Q: The target is a bacterial 3-hydroxyacyl-[acyl-carrier-protein] dehydratase: MLVQKEDIINYIPQRPPMVMIDKVIVAEDKIMRTGLHIEPTNVFVENGRFMPPGLMENIAQTAAARVGFIAKQKNEPVPLGFIGAVKDLEIIQLPEAGTDIETEIHITHEVFNATVVHGRVFQNNILMAQCEMKIFVPTNKN

The starting design is a 63-residue minibinder: RIRFDFSDDILDELVKAFAERLIRNPEKRDQLYPEVSDEQKDALKSGDLEAVAEVVQYFFKYF

Computed backbone of the complex, before any changes:
């Protein structure tokens, strides 16, 4: 099951111009994979390159999409959450505007309202960047 | 209970980097206006790094 560009806003709380994923490719218990076409006008593009804050947000929104996908399967509202930490960010190469990236996260730990993921960003199956990220999602919505 | 030991330094540095970019590039800054309050818009326009970074932090930390 894939989430297409037209429907992506139903799975994440972010809205334009801060939407940094535009499809869901893989959705499994511990793995999420998303895609993004990087428009030259994207708010994080500078000199034709998708800058590090954009890569961070792309990984975070892949994690948010997992949370939203799970919520939809349970027929629950998409929750709000936040980034708690970004660790070991490695940027091998900044993706070019006008290209597609795919981002895969692996869940490494889930304890109460905290989720730790390892995220990797690819262009044409070439690793561009990776990090560990800690995400908080309230267990009791309000 | 397991506690995760992550550094917040790179998150804050990414926030600051984007804030600095917005200060230097009003065209990118102005893209954010539809999604922010009047107070946040004033902060973005102020040219004060700390104030701009607080708005950026909102976008990165609360989704």
């Amino acid at each position: 099951m894939l989430v297409q560009k037209e429907d992506i806003i139903n799975y994440i709380p972010q809205r334009p111009p801060m939407v940094m994923i535009d499809k869901v490719i893989v959705a499994e218990d511990k793995i999420m994979r998303t895609g993004l076409h990087i428009e030259p006008t994207n708010v994080f593009v500078e000199n034709g390159r998708f800058m590090p804050p954009g890569l961070m947000e792309n990984i975070a929104q892949t994690a948010a999409a997992r949370v939203g996908f799970i919520a939809k399967q349970k027929n629950e509202p998409v929750p709000l959450g936040f980034i708690g930490a970004v660790k070991d960010l490695e940027i091998i190469q900044l993706p070019e505007a006008g290209t597609d990236i795919e981002t895969e996260i692996h869940i490494t730990h889930e304890v109460f309202n905290a989720t730790v993921v390892h995220g990797r960003v690819f262009q044409n199956n070439i690793l561009m960047a990776q990090c560990e990220m800690k995400i908080f999602v309230p267990t009791n919505k309000n | 209970r397991i506690r995760f030991d992550f550094s917040d330094d790179i998150l804050d540095e990414l926030v600051k980097a984007f804030a600095e970019r917005l200060i230097r590039n009003p065209e990118k800054r102005d893209q954010l206006y539809p999604e922010v309050s009047d107070e946040q818009k004033d902060a973005l326009k102020s040219g004060d790094l700390e104030a701009v970074a607080e708005v950026v932090q909102y976008f990165f930390k609360y989704f």

Where do they meet?

A: On a largely hydrophobic surface. The binder's first helix lies against target Phe44, Pro53, Met56 and Leu89, its second sits by Pro17 and Val43, and its fourth helix and tail reach from Met18 to the strand carrying Phe82 and Ile83. These structures and all binding effects are computed; no binder was made or measured.

Q: What happens with F60Y and F63L together?

A: Binder Phe60 touches target Met18, Phe44, Pro53 and Met56, while Phe63 nestles among target residues including Pro13, Ala64, Phe82 and Ile135. The mutant is predicted to bind much more weakly than the start and has no reliable pose. Burying tyrosine's hydroxyl may be costly, but either mutation could be responsible.

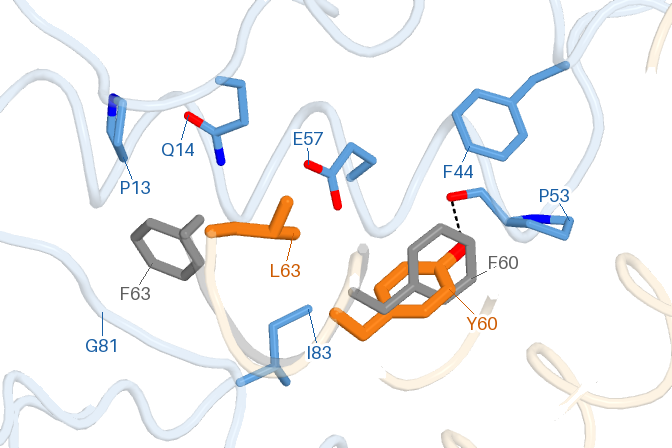
F60Y and F63L near target Gln14, Phe44, Pro53 and Ile83, with old side chains gray, new ones orange and target residues blue. These views use one predicted model apiece and draw its polar contacts as dashes; the text counts only contacts that most of the models share.

Q: And F4H with F63S?

A: Binder Phe4 has no consistent partner, whereas Phe63 fills that pocket by target Phe82. Computed binding goes down, and the binder's placement is uncertain. Small, polar serine may cover the pocket poorly, though its effect is not isolated.

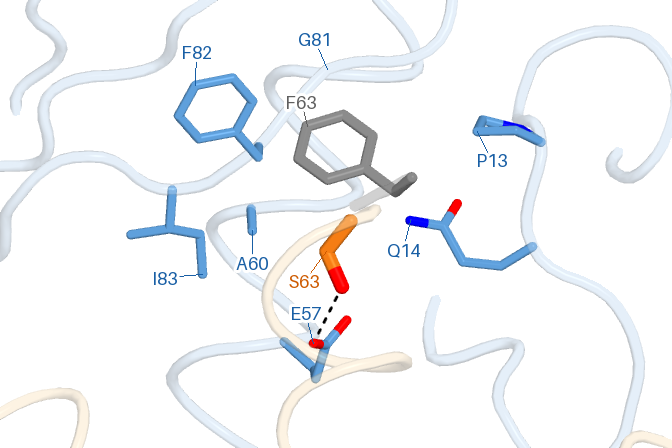
F63S beside target Pro13, Gln14, Phe82 and Ile83.

Q: What about L14V with F63I?

A: Besides the same pocket residue, this alters binder Leu14, which rests on target Pro52, Pro53, Met56 and Leu89. Predicted binding is weaker, with no dependable pose. Both replacements branch close to the backbone, so shape may matter even where hydrophobicity is kept.

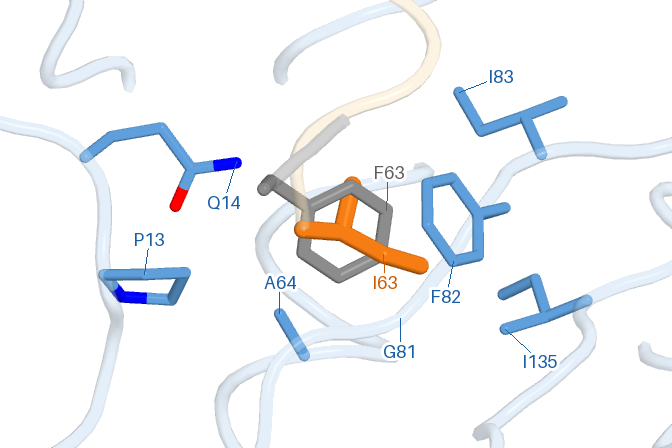
F63I among target Pro13, Ala64, Phe82 and Ile135.

Q: What does R21L do?

A: Binder Arg21, on the first helix, forms a salt bridge with target Glu46. Computed binding goes up sharply, making this mutant the current lead. Leu21 lies against target Phe44, Met51 and Glu46. Elsewhere, binder Asn25 hydrogen-bonds to target Glu46, binder Ala17 meets target Pro53, and target Met18 trades binder Phe60 for Phe18. Covering a hydrophobic patch probably outweighs the lost charge pair.

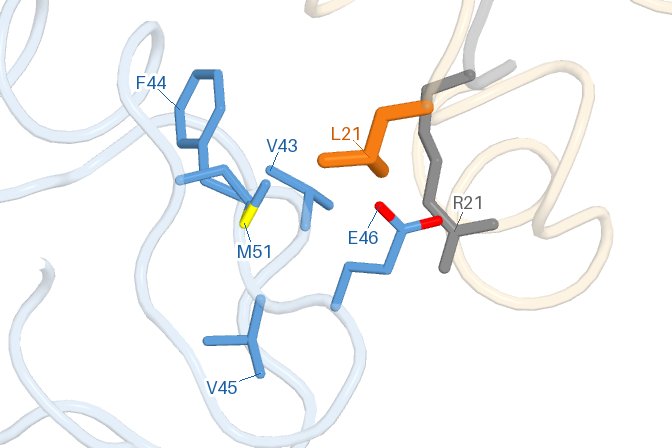
R21L beside target Phe44, Glu46 and Met51.

Q: How does L21F compare?

A: Binder Leu21 occupies the patch at target Phe44, Glu46 and Met51. With phenylalanine, the design is predicted to bind far more weakly. The ring reaches target Val43 and Val45 but misses Met51, and binder Leu11 and Ala17 lose target Met56 and Pro53, respectively. Its bulk may nudge the helix out of place.

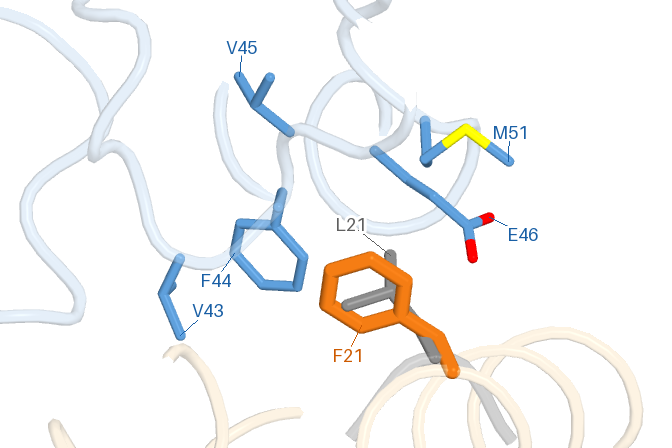
L21F near target Val43, Phe44, Val45 and Met51.

Q: And I10A?

A: Binder Ile10, early in the first helix, touches target Val86. Computed binding is about the same, so the mutation is not kept. Ala10 contacts target Leu89 and makes a backbone hydrogen bond to Val86, while binder Asp8 bonds to the backbone of target Asp88. Such adjustments may offset the smaller side chain.

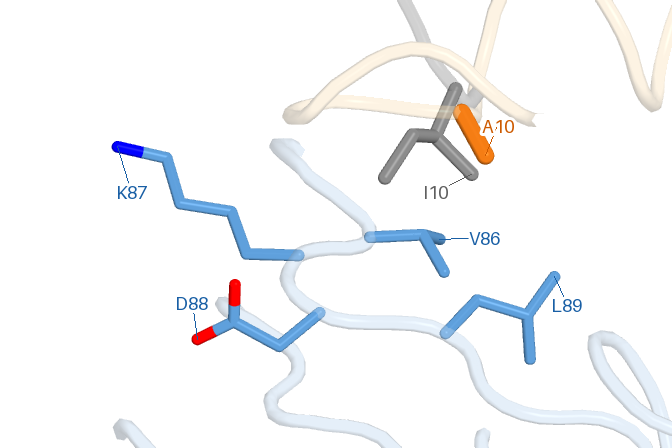
I10A alongside target Val86, Asp88 and Leu89.

Q: What about K28I with L32V?

A: Both are on the second helix. Binder Lys28 hydrogen-bonds to the target backbone at Pro40, Asn42 and Val45, and Leu32 leans on target Pro17 and Met18. Computed binding falls steeply, leaving no trustworthy pose. Isoleucine's side chain cannot donate those bonds, a plausible cause, though the shorter valine may contribute.

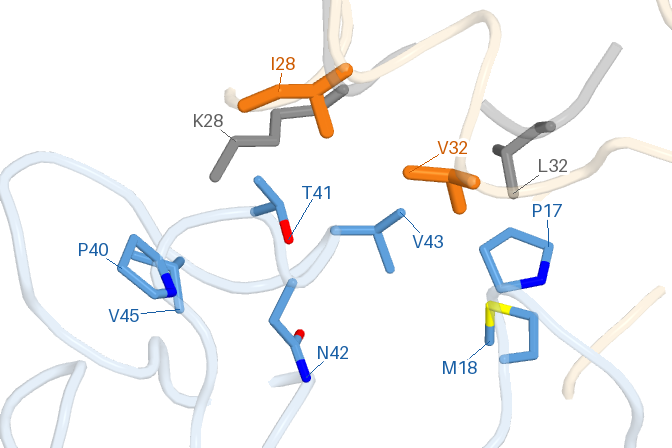
K28I and L32V overlaid on the current lead's pose, with target Pro17, Met18, Pro40, Asn42 and Val45.

Q: How does I10K fare?

A: It again replaces the binder isoleucine beside target Val86. Predicted binding holds level, and the current lead stays. Like alanine, lysine touches target Leu89 and bonds through its backbone to Val86, suggesting that side-chain identity matters little here.

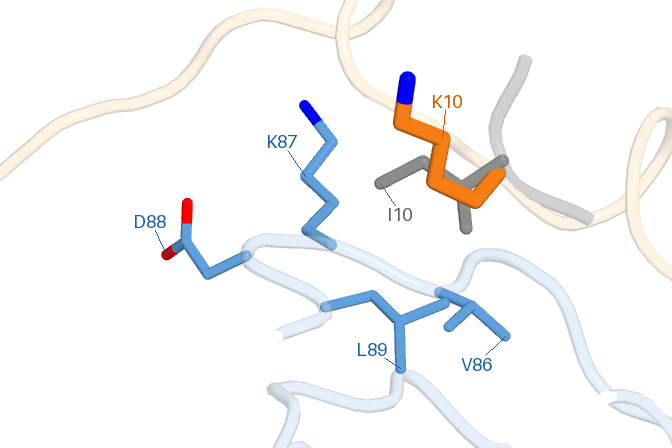
I10K alongside target Val86, Lys87 and Leu89.

Q: And F6P with F63V?

A: Binder Phe6, in the opening loop, touches target Ala85 and Lys87; Phe63 sits in its pocket, its backbone bonded to target Gly81. Computed binding is essentially unchanged, and the pair is not adopted. Pro6 finds no lasting contact, but Val63 keeps the bond and meets target Ala60, Phe82 and Ile83. The pocket apparently does not require a ring.

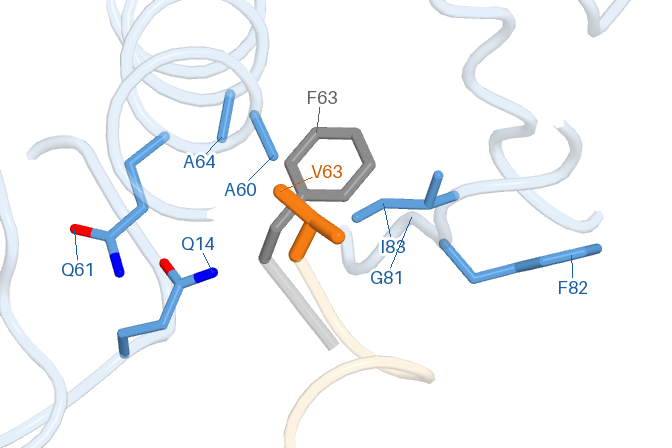
F63V among target Ala60, Gly81, Phe82 and Ile83.

Q: What do K28R and Q31K do?

A: Binder Lys28 bonds to the target loop around Asn42, while Gln31 touches target Pro17 and Val43 and bonds to the Thr41 backbone. This mutant is predicted to bind more weakly. Both new side chains still lie against the loop, but the bonds to target Asn42 and Thr41 disappear. Donor geometry seems to matter beyond positive charge.

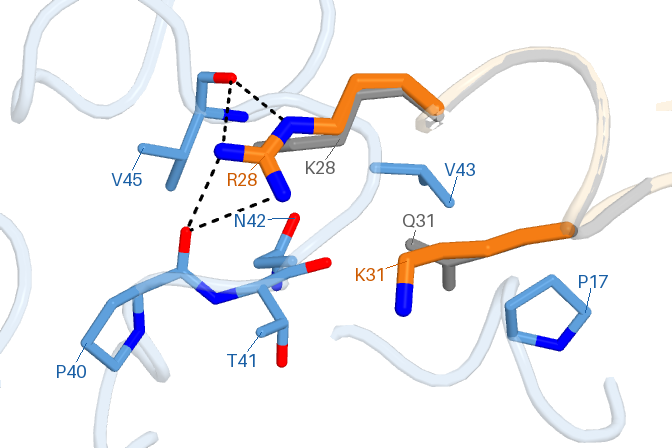
K28R and Q31K near target Pro17, Thr41, Asn42 and Val43.

Q: And Q31R alone?

A: Binder Gln31 combines that bond to target Thr41 with packing against Pro17 and Val43. Computed binding goes down. Arginine keeps the bond and target Pro17 but loses Val43. Since lysine keeps the packing and loses the bond, glutamine may have the reach to manage both.

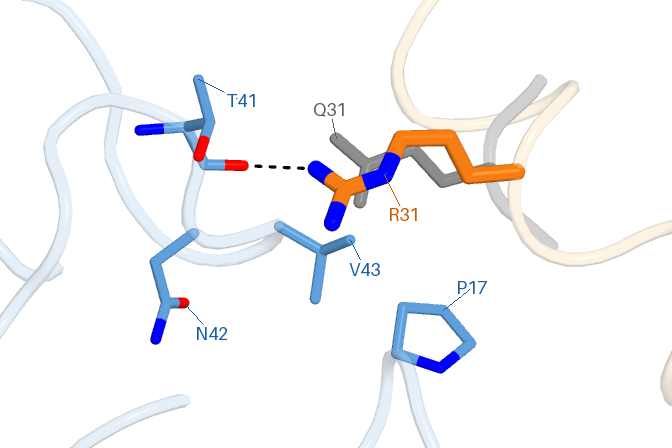
Q31R beside target Pro17, Thr41 and Val43.

Q: What about F6P with L11F?

A: Binder Phe6 lies by target Ala85 and Lys87, and Leu11, on the first helix, by target Met56, Ile83 and Val86. Predicted binding barely moves, so the current lead stands. Phe11 keeps leucine's partners, suggesting room for a ring. Pro6 only grazes the target, but a new backbone bond from binder Phe4 to target Leu89 may compensate.

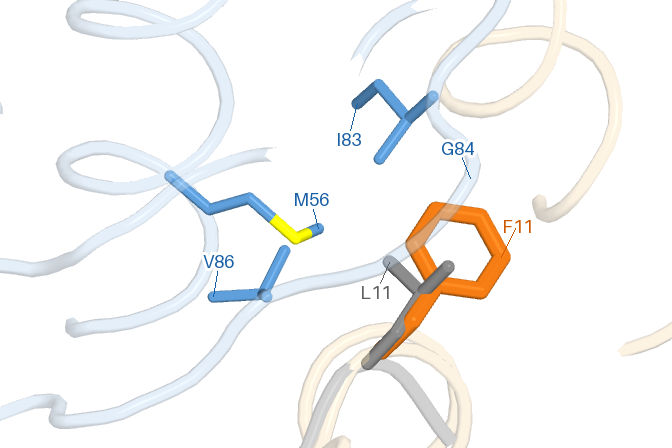
L11F against target Met56, Ile83 and Val86.

Q: How do F60L and F63V fare together?

A: Binder Phe60 now contacts target Phe44, Pro53, Met56 and Glu57, with Phe63 in the pocket by target Phe82. The mutant is predicted to bind more tightly and becomes the current lead. Leu60 retains target Phe44 and Met56; Val63 touches target Ala60, Ala64 and Ile83 and keeps the Gly81 bond. Smaller hydrophobic groups may seat this end more comfortably, although neither mutation appears alone.

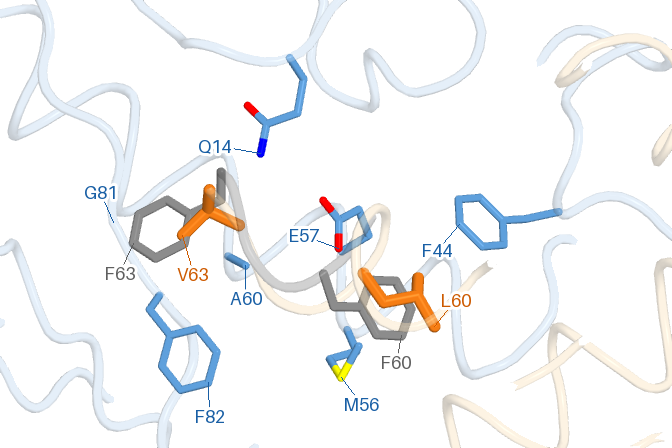
F60L and F63V near target Phe44, Met56, Ala60 and Gly81.

Q: And L14Y with F59M?

A: Binder Leu14 sits among target Pro52, Pro53, Met56 and Leu89, and Phe59, on the fourth helix, covers target Met18. There is a large drop in computed binding. Met59 keeps that contact, but Tyr14 loses target Pro52 and Leu89, and binder Leu60 leaves target Phe44 and Met56. Tyrosine may wedge the surfaces apart, though methionine could share the blame.

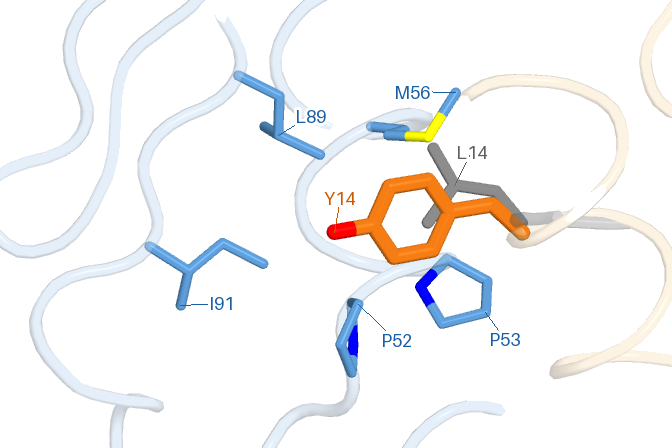
L14Y among target Pro52, Pro53, Met56 and Leu89.

Q: What does K28E do?

A: Binder Lys28 donates hydrogen bonds to the backbone of target Pro40, Asn42 and Val45. Predicted binding is much weaker, and no clear pose emerges. Glutamate would offer negative charge to carbonyl oxygens that need donors. Together with the isoleucine and arginine mutants, this suggests a site particularly suited to lysine.

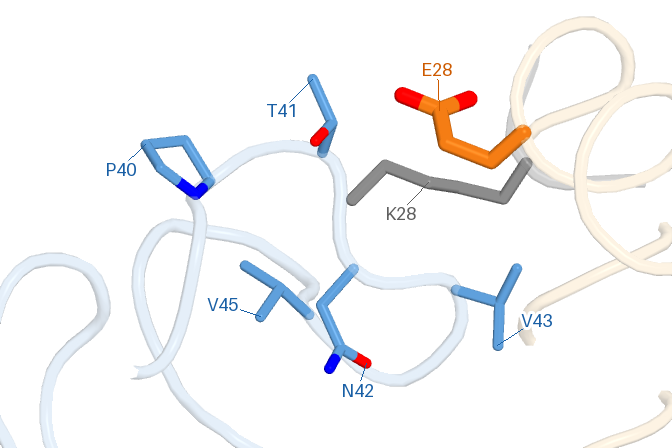
K28E overlaid on the current lead's pose, with target Pro40, Asn42 and Val45.

Q: What about L21Y with F59Q?

A: Binder Leu21 touches target Phe44, Glu46 and Met51, and Phe59 touches target Met18. Computed binding goes down sharply, and the placement is too uncertain to read contacts. A ring at position 21 may again fit poorly, and glutamine gives up hydrophobic surface, but their effects cannot be separated.

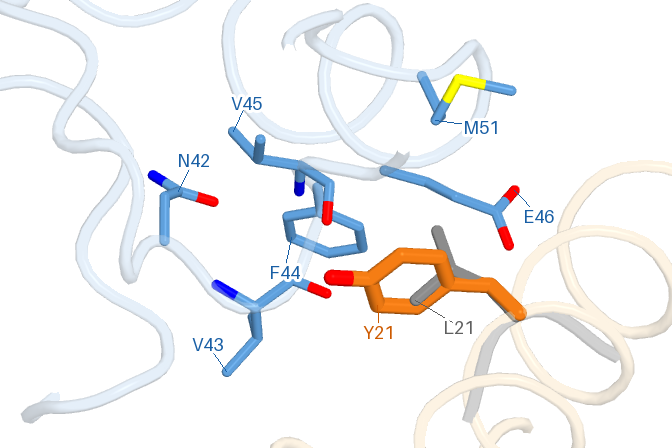
L21Y overlaid on the current lead's pose, with target Phe44, Glu46 and Met51.

Q: And R1S with A17Q?

A: Binder Arg1, at the chain's start, forms a salt bridge with target Glu90, and Ala17, on the first helix, touches target Pro53. Computed binding goes up, and both mutations join the current lead. Ser1 meets target Ile92, Gln17 stays on target Pro53, and binder Phe4 gains target Ile91 as Phe6 leaves target Lys87. The opening loop may settle better, or glutamine may cover the proline more fully; the contacts do not decide it.

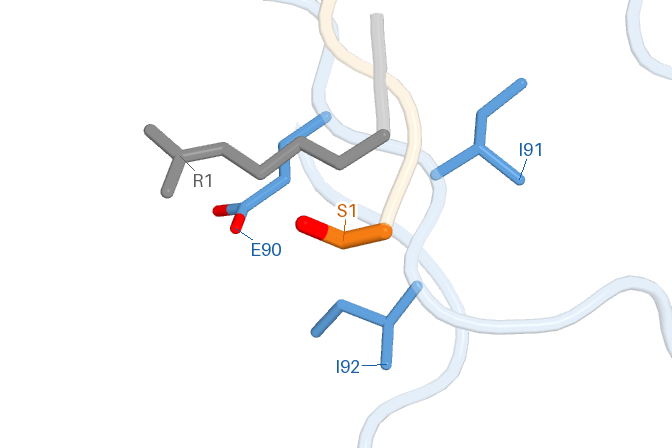
R1S beside target Glu90, Ile91 and Ile92.

Q: What happens with K61E?

A: Binder Lys61, on the fourth helix, shares a backbone hydrogen bond with target Ile83. Predicted binding stays about the same, and lysine is retained. Glu61 keeps the bond, though binder Leu11 loses target Val86. The charge reversal is probably tolerated because this position interacts through its main chain.

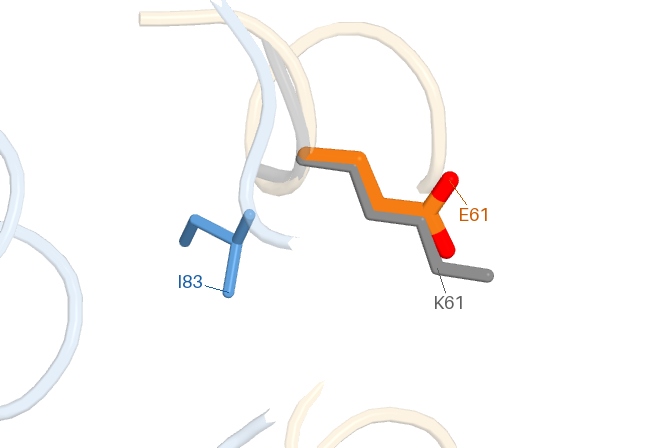
K61E next to target Ile83.

Q: Which design comes out best overall?

A: The one carrying R1S, A17Q, R21L, F60L and F63V. It has a confidently modelled interface and is predicted to bind much more tightly than the start: SIRFDFSDDILDELVKQFAELLIRNPEKRDQLYPEVSDEQKDALKSGDLEAVAEVVQYFLKYV

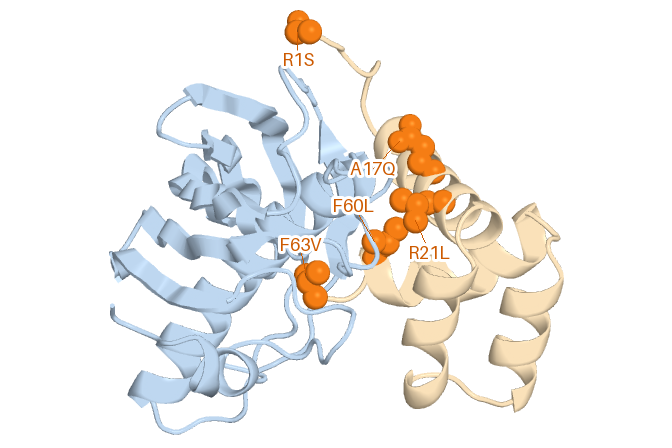
The whole final complex, with the target pale blue, the binder pale orange and side chains that differ from the start as orange spheres.

Q: What does this target want from a binder?

A: The predictions favor a hydrophobic face, with binder Leu11, Leu14, Phe18, Leu21, Leu32, Phe59 and Leu60 covering target Met18, Phe44, Met51, Pro53 and Met56. Leucine at binder position 21 has the clearest support, and Leu60 with Val63 is favored as a pair. Around that face, they favor hydrogen bonds to the target backbone, from the side chains of binder Lys28 and Gln31 and the main chain at 61 and 63. Binder Ser1 and Gln17 are favored together, while positions 10 and 61 tolerate quite different side chains.

The changes to avoid in the binder, by these predictions, are rings or arginine at 21, replacing Lys28, and long basic residues at 31. Tyrosine at 14 or 60 and serine at 63 also look risky, though that evidence comes only from paired mutations.